Reading an antibody interface with a NifU-like protein

A cysteine set in a loop is the most distinctive residue at this site on the target, a NifU-like protein. The surface around it mixes helices and loops, with both basic and hydrophobic side chains.

Target sequence: MDLSKIYTELVLEESRNPKNRHELEGSTHTEPGHNPSCGDEITLQLKVKDGIIEDAAFTGKGCAISQASTSIMCDTIRGKKVEEGQELAKNFIGMINGSVTAREELKKLGDARAFESIKNLPARVKCAVLPWYTLDQTFKEEEK

Starting antibody Fv: VH: QITLKESGPTLVKPTQTLTLTCTFSGFSLYEYLIIISWIRQPPGKALEWLASIFIENGKHYNPSLKSRLTVTKDTSKNQVVLTMTNMDPVDTATYYCARLDDDGLGYWGQGTLVTVSS VL: DIQMTQSPSSLSTSVGDRVTITCRASQDIQDAVAWYQQKPGKAPKLLIYDNGTLASGVASRFSGSGSGTDFTFTISSLQPEDVATYFCQQVLIYPMTFGQGTKLEIK

Binder residues carry HC or LC for heavy or light chain, and unprefixed residues belong to the target. Numbering is sequential along each chain. Each design is built on and compared with the best so far, called the parent sequence. All structures and outcomes come from computation, not experiment.

1. Would HC p.Leu33Val make the binder better? Prediction: probably, yes. In CDR-H1, the leucine touches Lys126 and Val129, and its backbone hydrogen-bonds to Lys126. Valine gives up that bond and rests against Val125 and Lys126, while HC Tyr32 gains contact with Lys126 and HC His60 bonds to Asn120. The shorter side chain may let the loop fit this helix more closely. The replacement is carried forward.

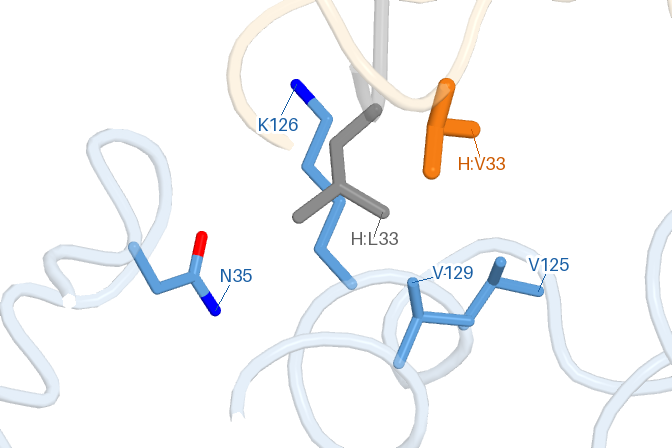
HC p.Leu33Val, with the old side chain in gray, the new one in orange, and target residues including Val125, Lys126 and Val129 in blue. Here and below, any dashes link polar atoms that lie close in one sampled model; only those that persist from model to model count as bonds in the text.

2. Does LC p.Tyr49His/p.Val91Phe/p.Tyr94Asn/p.Met96Tyr tend to improve or spoil binding? Prediction: it tends to spoil it badly. In the parent sequence, framework residue LC Tyr49 touches Ser37, and the three CDR-L3 residues hold Asn120, Pro122 and Ala123 through packing and backbone hydrogen bonds. The variant cannot be placed reliably on the target. A disturbed fit around Pro122 is plausible, but no single replacement can be blamed.

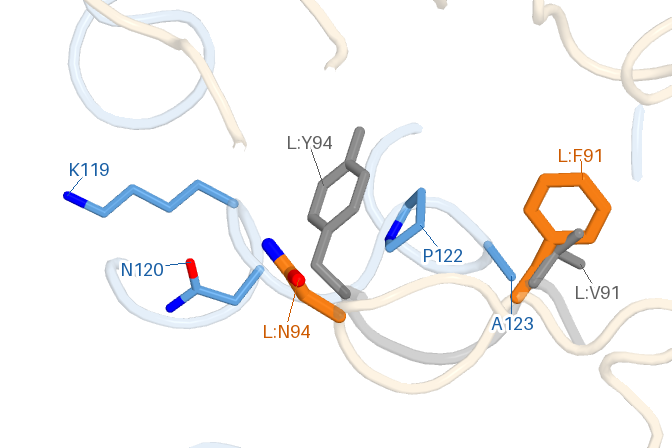
LC p.Val91Phe/p.Tyr94Asn laid onto the parent sequence's pose, beside Asn120, Pro122 and Ala123.

3. Does binding rise after HC p.Glu56Gly/p.Asp103Val with LC p.Gln30Asp/p.Met96Leu? Prediction: no, it stays about flat. HC Gly56 trades contact with Asn97 for a backbone hydrogen bond to Ser99, and LC Asp30 trades hydrogen bonds to Tyr7 and Arg124 for a salt bridge to Arg124. HC Val103 meets Ser37 instead of Ala123, and LC Leu96 only grazes Pro122. Gains and losses may cancel, and the parent sequence stands.

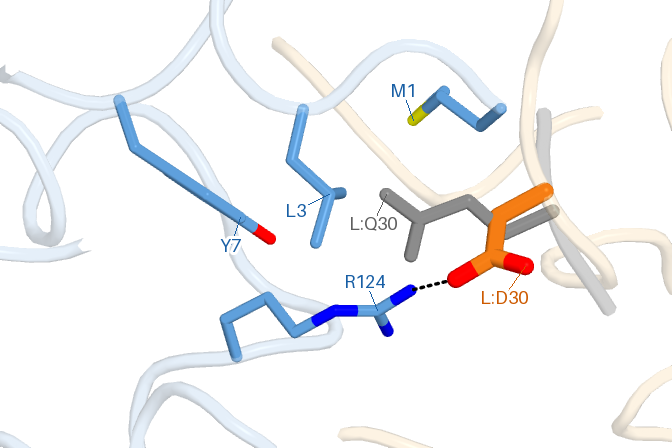
LC p.Gln30Asp beside Met1, Leu3, Tyr7 and Arg124.

4. What does LC p.Val91His do to affinity? Prediction: nothing meaningful. This CDR-L3 position bonds to Ala123 backbone to backbone, which histidine does just as valine does. Elsewhere, HC Asp102 takes over contact with Ala123 from HC Asp103, and HC Arg99 comes near the similarly charged Lys126. The replacement is not kept.

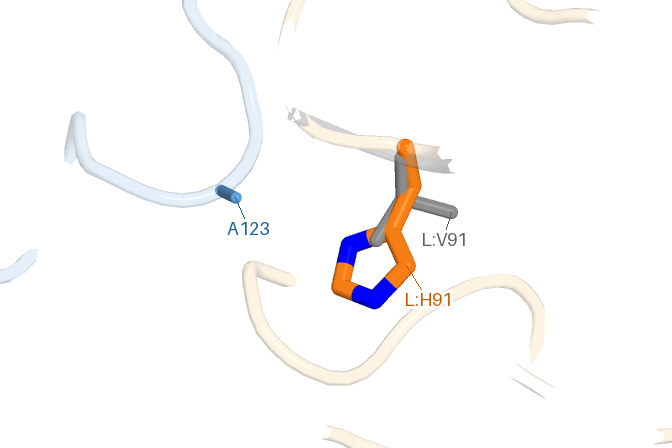
LC p.Val91His next to Ala123.

5. Should the HC p.Gly58Glu design bind worse than the parent sequence? Prediction: no, about the same. This CDR-H2 residue keeps its backbone bond to Asn97, and its new side chain lies against Asn97 and Lys119 without forming a salt bridge. HC His60 loses its hydrogen bond to Asn120, perhaps offsetting the added packing. The parent sequence is unchanged.

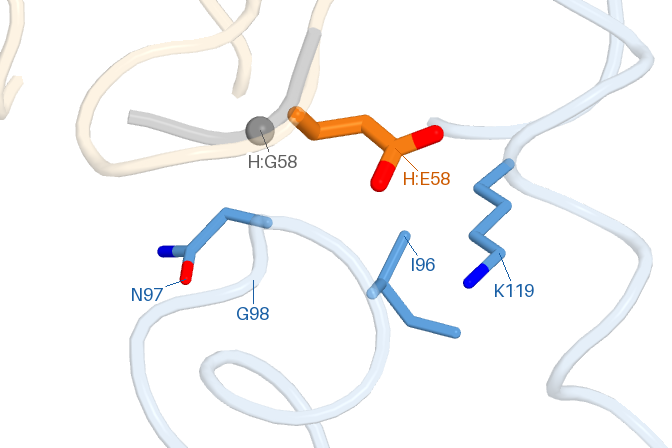
HC p.Gly58Glu among Ile96, Asn97, Gly98 and Lys119.

6. Would HC p.Tyr32Leu make the binder better? Prediction: probably not; it looks worse. The CDR-H1 tyrosine lies across Lys126, Val129 and Tyr133 and hydrogen-bonds to the Lys126 backbone. Leucine touches only Asn35 and Tyr133. Lacking the broad ring and its hydroxyl, it seems to cover this helix less well, and a new bond from HC Asp101 to Ser37 apparently does not compensate. Tyrosine stays.

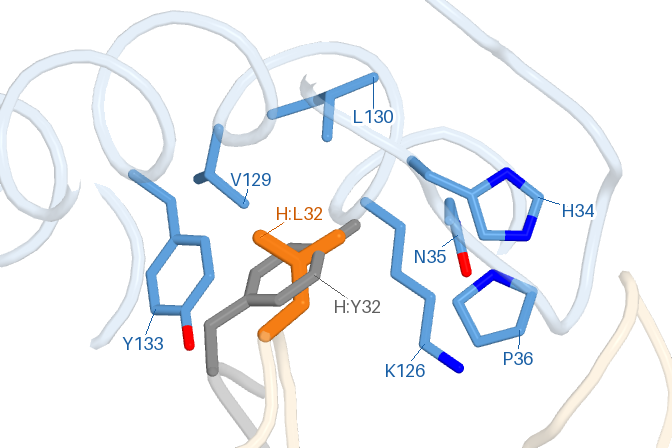
HC p.Tyr32Leu with Asn35, Lys126, Val129 and Tyr133.

7. Does LC p.Val91Phe alone tend to improve or spoil binding? Prediction: it seems to do neither. The backbone bond to Ala123 survives, and the phenylalanine now leans on that alanine while HC Asp103 loses touch with it. This suggests that design 2 owes its loss to the other replacements or to the combination. The parent sequence keeps valine.

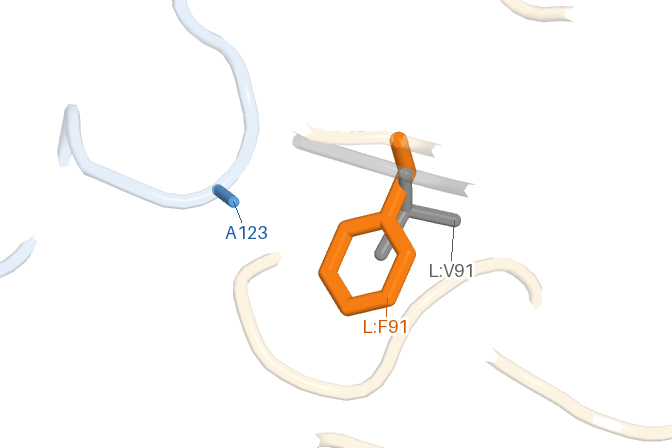
LC p.Val91Phe next to Ala123.

8. Does binding rise after LC p.Leu92Thr? Prediction: no, it falls sharply. This CDR-L3 leucine sits against Leu3 and Arg124, linking the target's N-terminal region to the loop that CDR-L3 grips. With threonine there is no trustworthy pose, so new contacts cannot be read. A shorter, polar, beta-branched side chain probably cannot supply the same nonpolar surface. Leucine is retained.

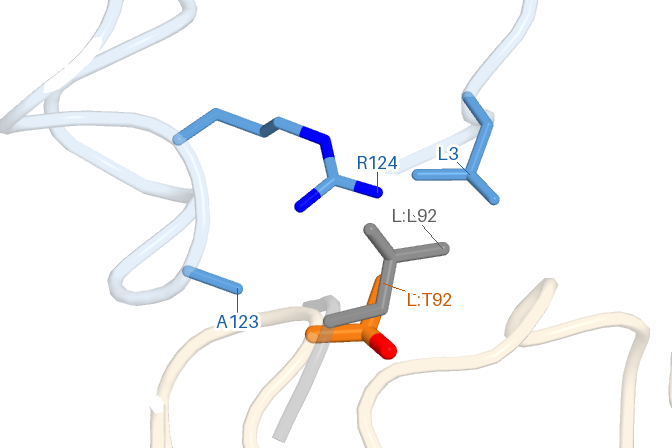
LC p.Leu92Thr near Leu3, Ala123 and Arg124.

9. What does LC p.Ile93Ser do to affinity? Prediction: it lowers it. Isoleucine, next along CDR-L3, contacts Met1 and Leu121, whereas serine reaches only Met1. A small hydroxyl side chain is likely a poor partner for these hydrophobic neighbors. The design is set aside.

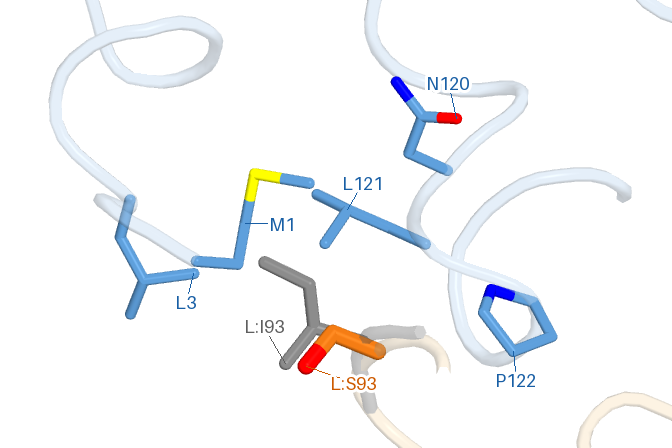
LC p.Ile93Ser with Met1, Leu3 and Leu121.

10. Should HC p.Phe54Met/p.Glu56Gly/p.Gly58Glu with LC p.Gln30Glu bind worse than the parent sequence? Prediction: no, it should bind better. In CDR-H2, HC Met54 keeps the phenylalanine's contacts with Ile96, Asn97 and Val125, HC Gly56 bonds to the Ser99 backbone, and HC Glu58 forms a salt bridge with Lys119. In CDR-L1, LC Glu30 keeps the hydrogen bond to Tyr7 and forms a salt bridge with Arg124, as LC Asp31 now does too. Better charge matching is a reasonable explanation, but no replacement earns individual credit: HC Glu58 alone is neutral, as is the earlier group containing HC Gly56. All four enter the parent sequence.

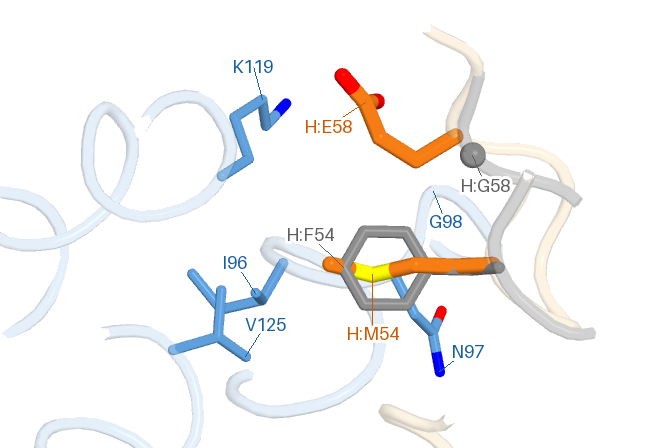
HC p.Phe54Met/p.Gly58Glu beside Ile96, Asn97, Lys119 and Val125.

11. Would HC p.Ser28Thr/p.Ile55Leu/p.Asp103Ile with LC p.Ile93Val make the binder better? Prediction: probably not; it looks unchanged. The first two positions have little or no target contact. In CDR-H3, HC Ile103 loses the aspartate's salt bridge to Arg124, perhaps tolerably because the CDR-L1 acids remain. LC Val93 misses Leu121 just as serine does, so polarity or smaller size may explain design 9 better than that lost contact. None is kept.

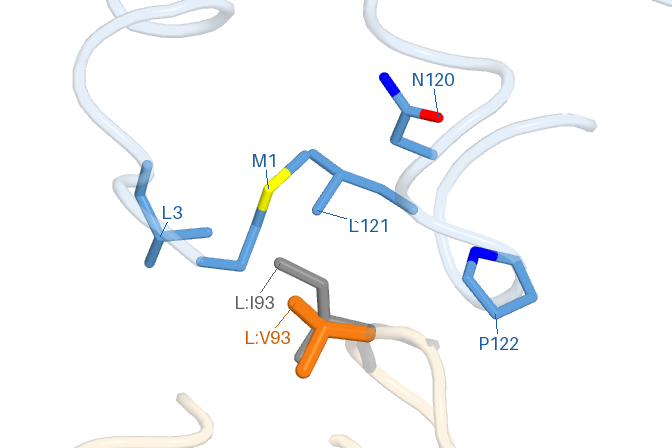
LC p.Ile93Val with Met1, Leu3 and Leu121.

12. Does HC p.Gly56His/p.Asp102Arg with LC p.Ala32Arg/p.Val91Met tend to improve or spoil binding? Prediction: it tends to spoil it severely. The modelled antibody adopts a different pose, and these positions lose their bonds to Ser99, Ser37 and Ala123. HC His56 now meets Glu13 and Arg16, HC Arg102 pairs with Asp111, and LC Arg32 lies near the like charge of Arg113. The original basic site may repel the added arginines, though their effect is not isolated. The parent sequence stands.

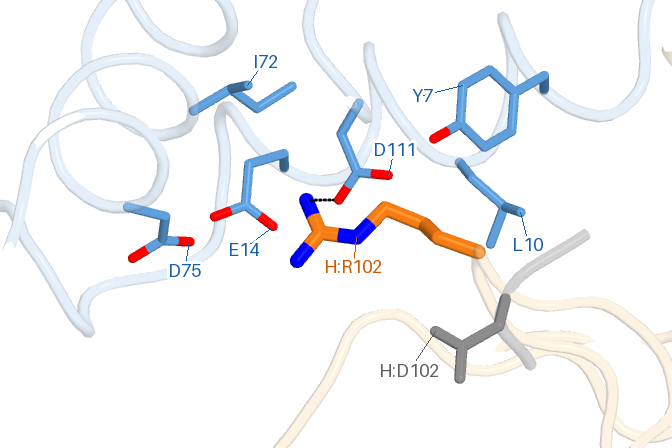
HC p.Asp102Arg near Leu10 and Asp111, with the old binder laid onto the new pose.

13. Does binding rise after HC p.Tyr32Gly/p.Ile36Val/p.Asp103Ile with LC p.Ile93Val? Prediction: no, it stays about level. In this parent sequence, unlike that of design 6, HC Tyr32 offers only a backbone hydrogen bond to Asn97. Glycine preserves it, which may be why the ring is dispensable here. HC Val36 and HC Ile103 make no lasting target contact, and LC Val93 again touches just Met1. Nothing is carried forward.

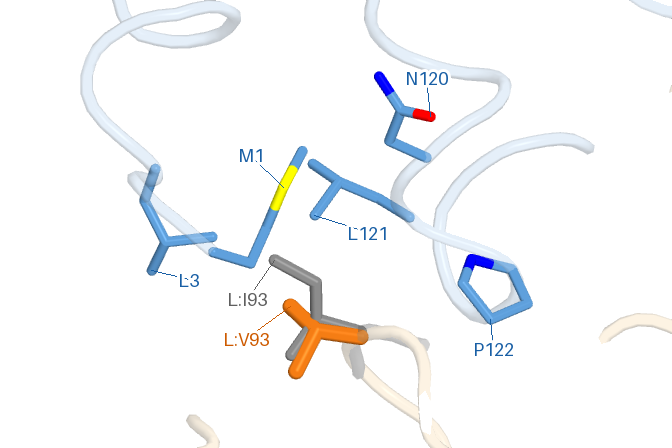
LC p.Ile93Val beside Met1, Asn120, Leu121 and Pro122.

14. What does HC p.Tyr32Gly/p.Asp103Ile with LC p.Ala32Val/p.Val91Asn do to affinity? Prediction: nothing meaningful; it holds steady. HC Gly32 and LC Asn91 preserve the backbone bonds to Asn97 and Ala123. Arg124 loses its salt bridges with HC Asp103 and LC Asp31, but LC Val32 settles against Ala123 and HC Asp102 gains contacts with Asn35, Ala123 and Lys126. These shifts may balance, and the design is not adopted.

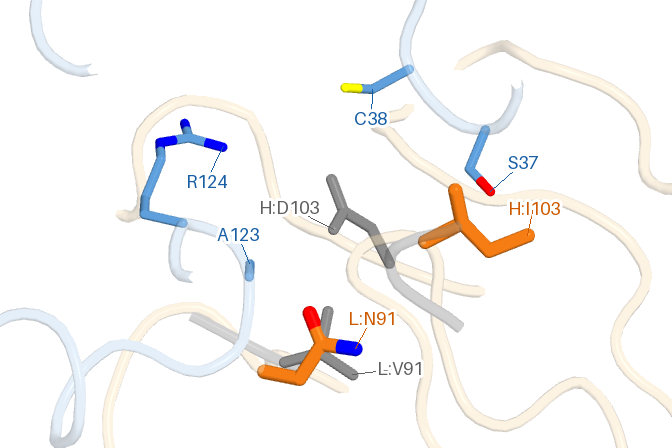
HC p.Asp103Ile and LC p.Val91Asn with Ser37, Cys38, Ala123 and Arg124.

The best overall is design 10, carrying HC p.Leu33Val/p.Phe54Met/p.Glu56Gly/p.Gly58Glu and LC p.Gln30Glu. It is predicted to bind far better than the starting antibody, and its interface is modelled with confidence.

Final sequence: VH: QITLKESGPTLVKPTQTLTLTCTFSGFSLYEYVIIISWIRQPPGKALEWLASIMIGNEKHYNPSLKSRLTVTKDTSKNQVVLTMTNMDPVDTATYYCARLDDDGLGYWGQGTLVTVSS VL: DIQMTQSPSSLSTSVGDRVTITCRASQDIEDAVAWYQQKPGKAPKLLIYDNGTLASGVASRFSGSGSGTDFTFTISSLQPEDVATYFCQQVLIYPMTFGQGTKLEIK

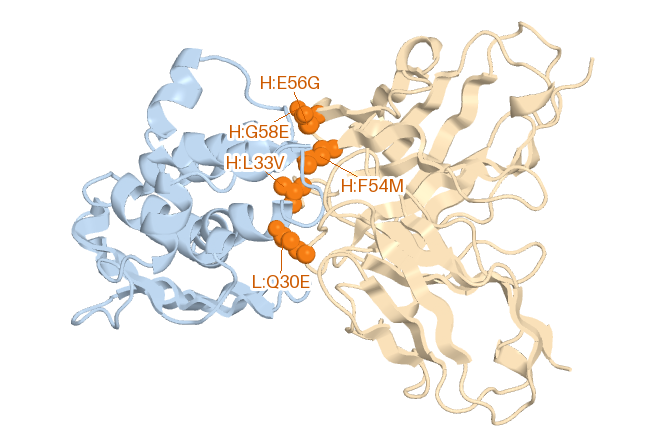
The whole final complex, with the target pale blue, the binder pale orange, and side chains that differ from the start as orange spheres.

What does this target want from a binder? The predictions favor a hydrophobic CDR-L3 against Met1, Leu3 and the loop from Asn120 to Arg124. LC Leu92 has the clearest support, followed by LC Ile93, where valine is tolerated in combinations. LC Tyr94 and LC Met96 cover Pro122, while LC position 91 works through its backbone and accepts several side chains. Against the helix bearing Val125, HC position 33 prefers valine to leucine.

Around that core, the predictions favor acids facing basic residues: HC Glu58 at Lys119, HC Asp101 at Lys126, and LC Glu30 and LC Asp31 at Arg124. The gain from the two glutamates appears as a package with HC Met54 and HC Gly56. The things to avoid are small polar residues at LC positions 92 and 93, losing the HC Tyr32 ring while it lies on the helix, and, less certainly, remodelling much of CDR-L3 at once or adding arginines opposite this positively charged site.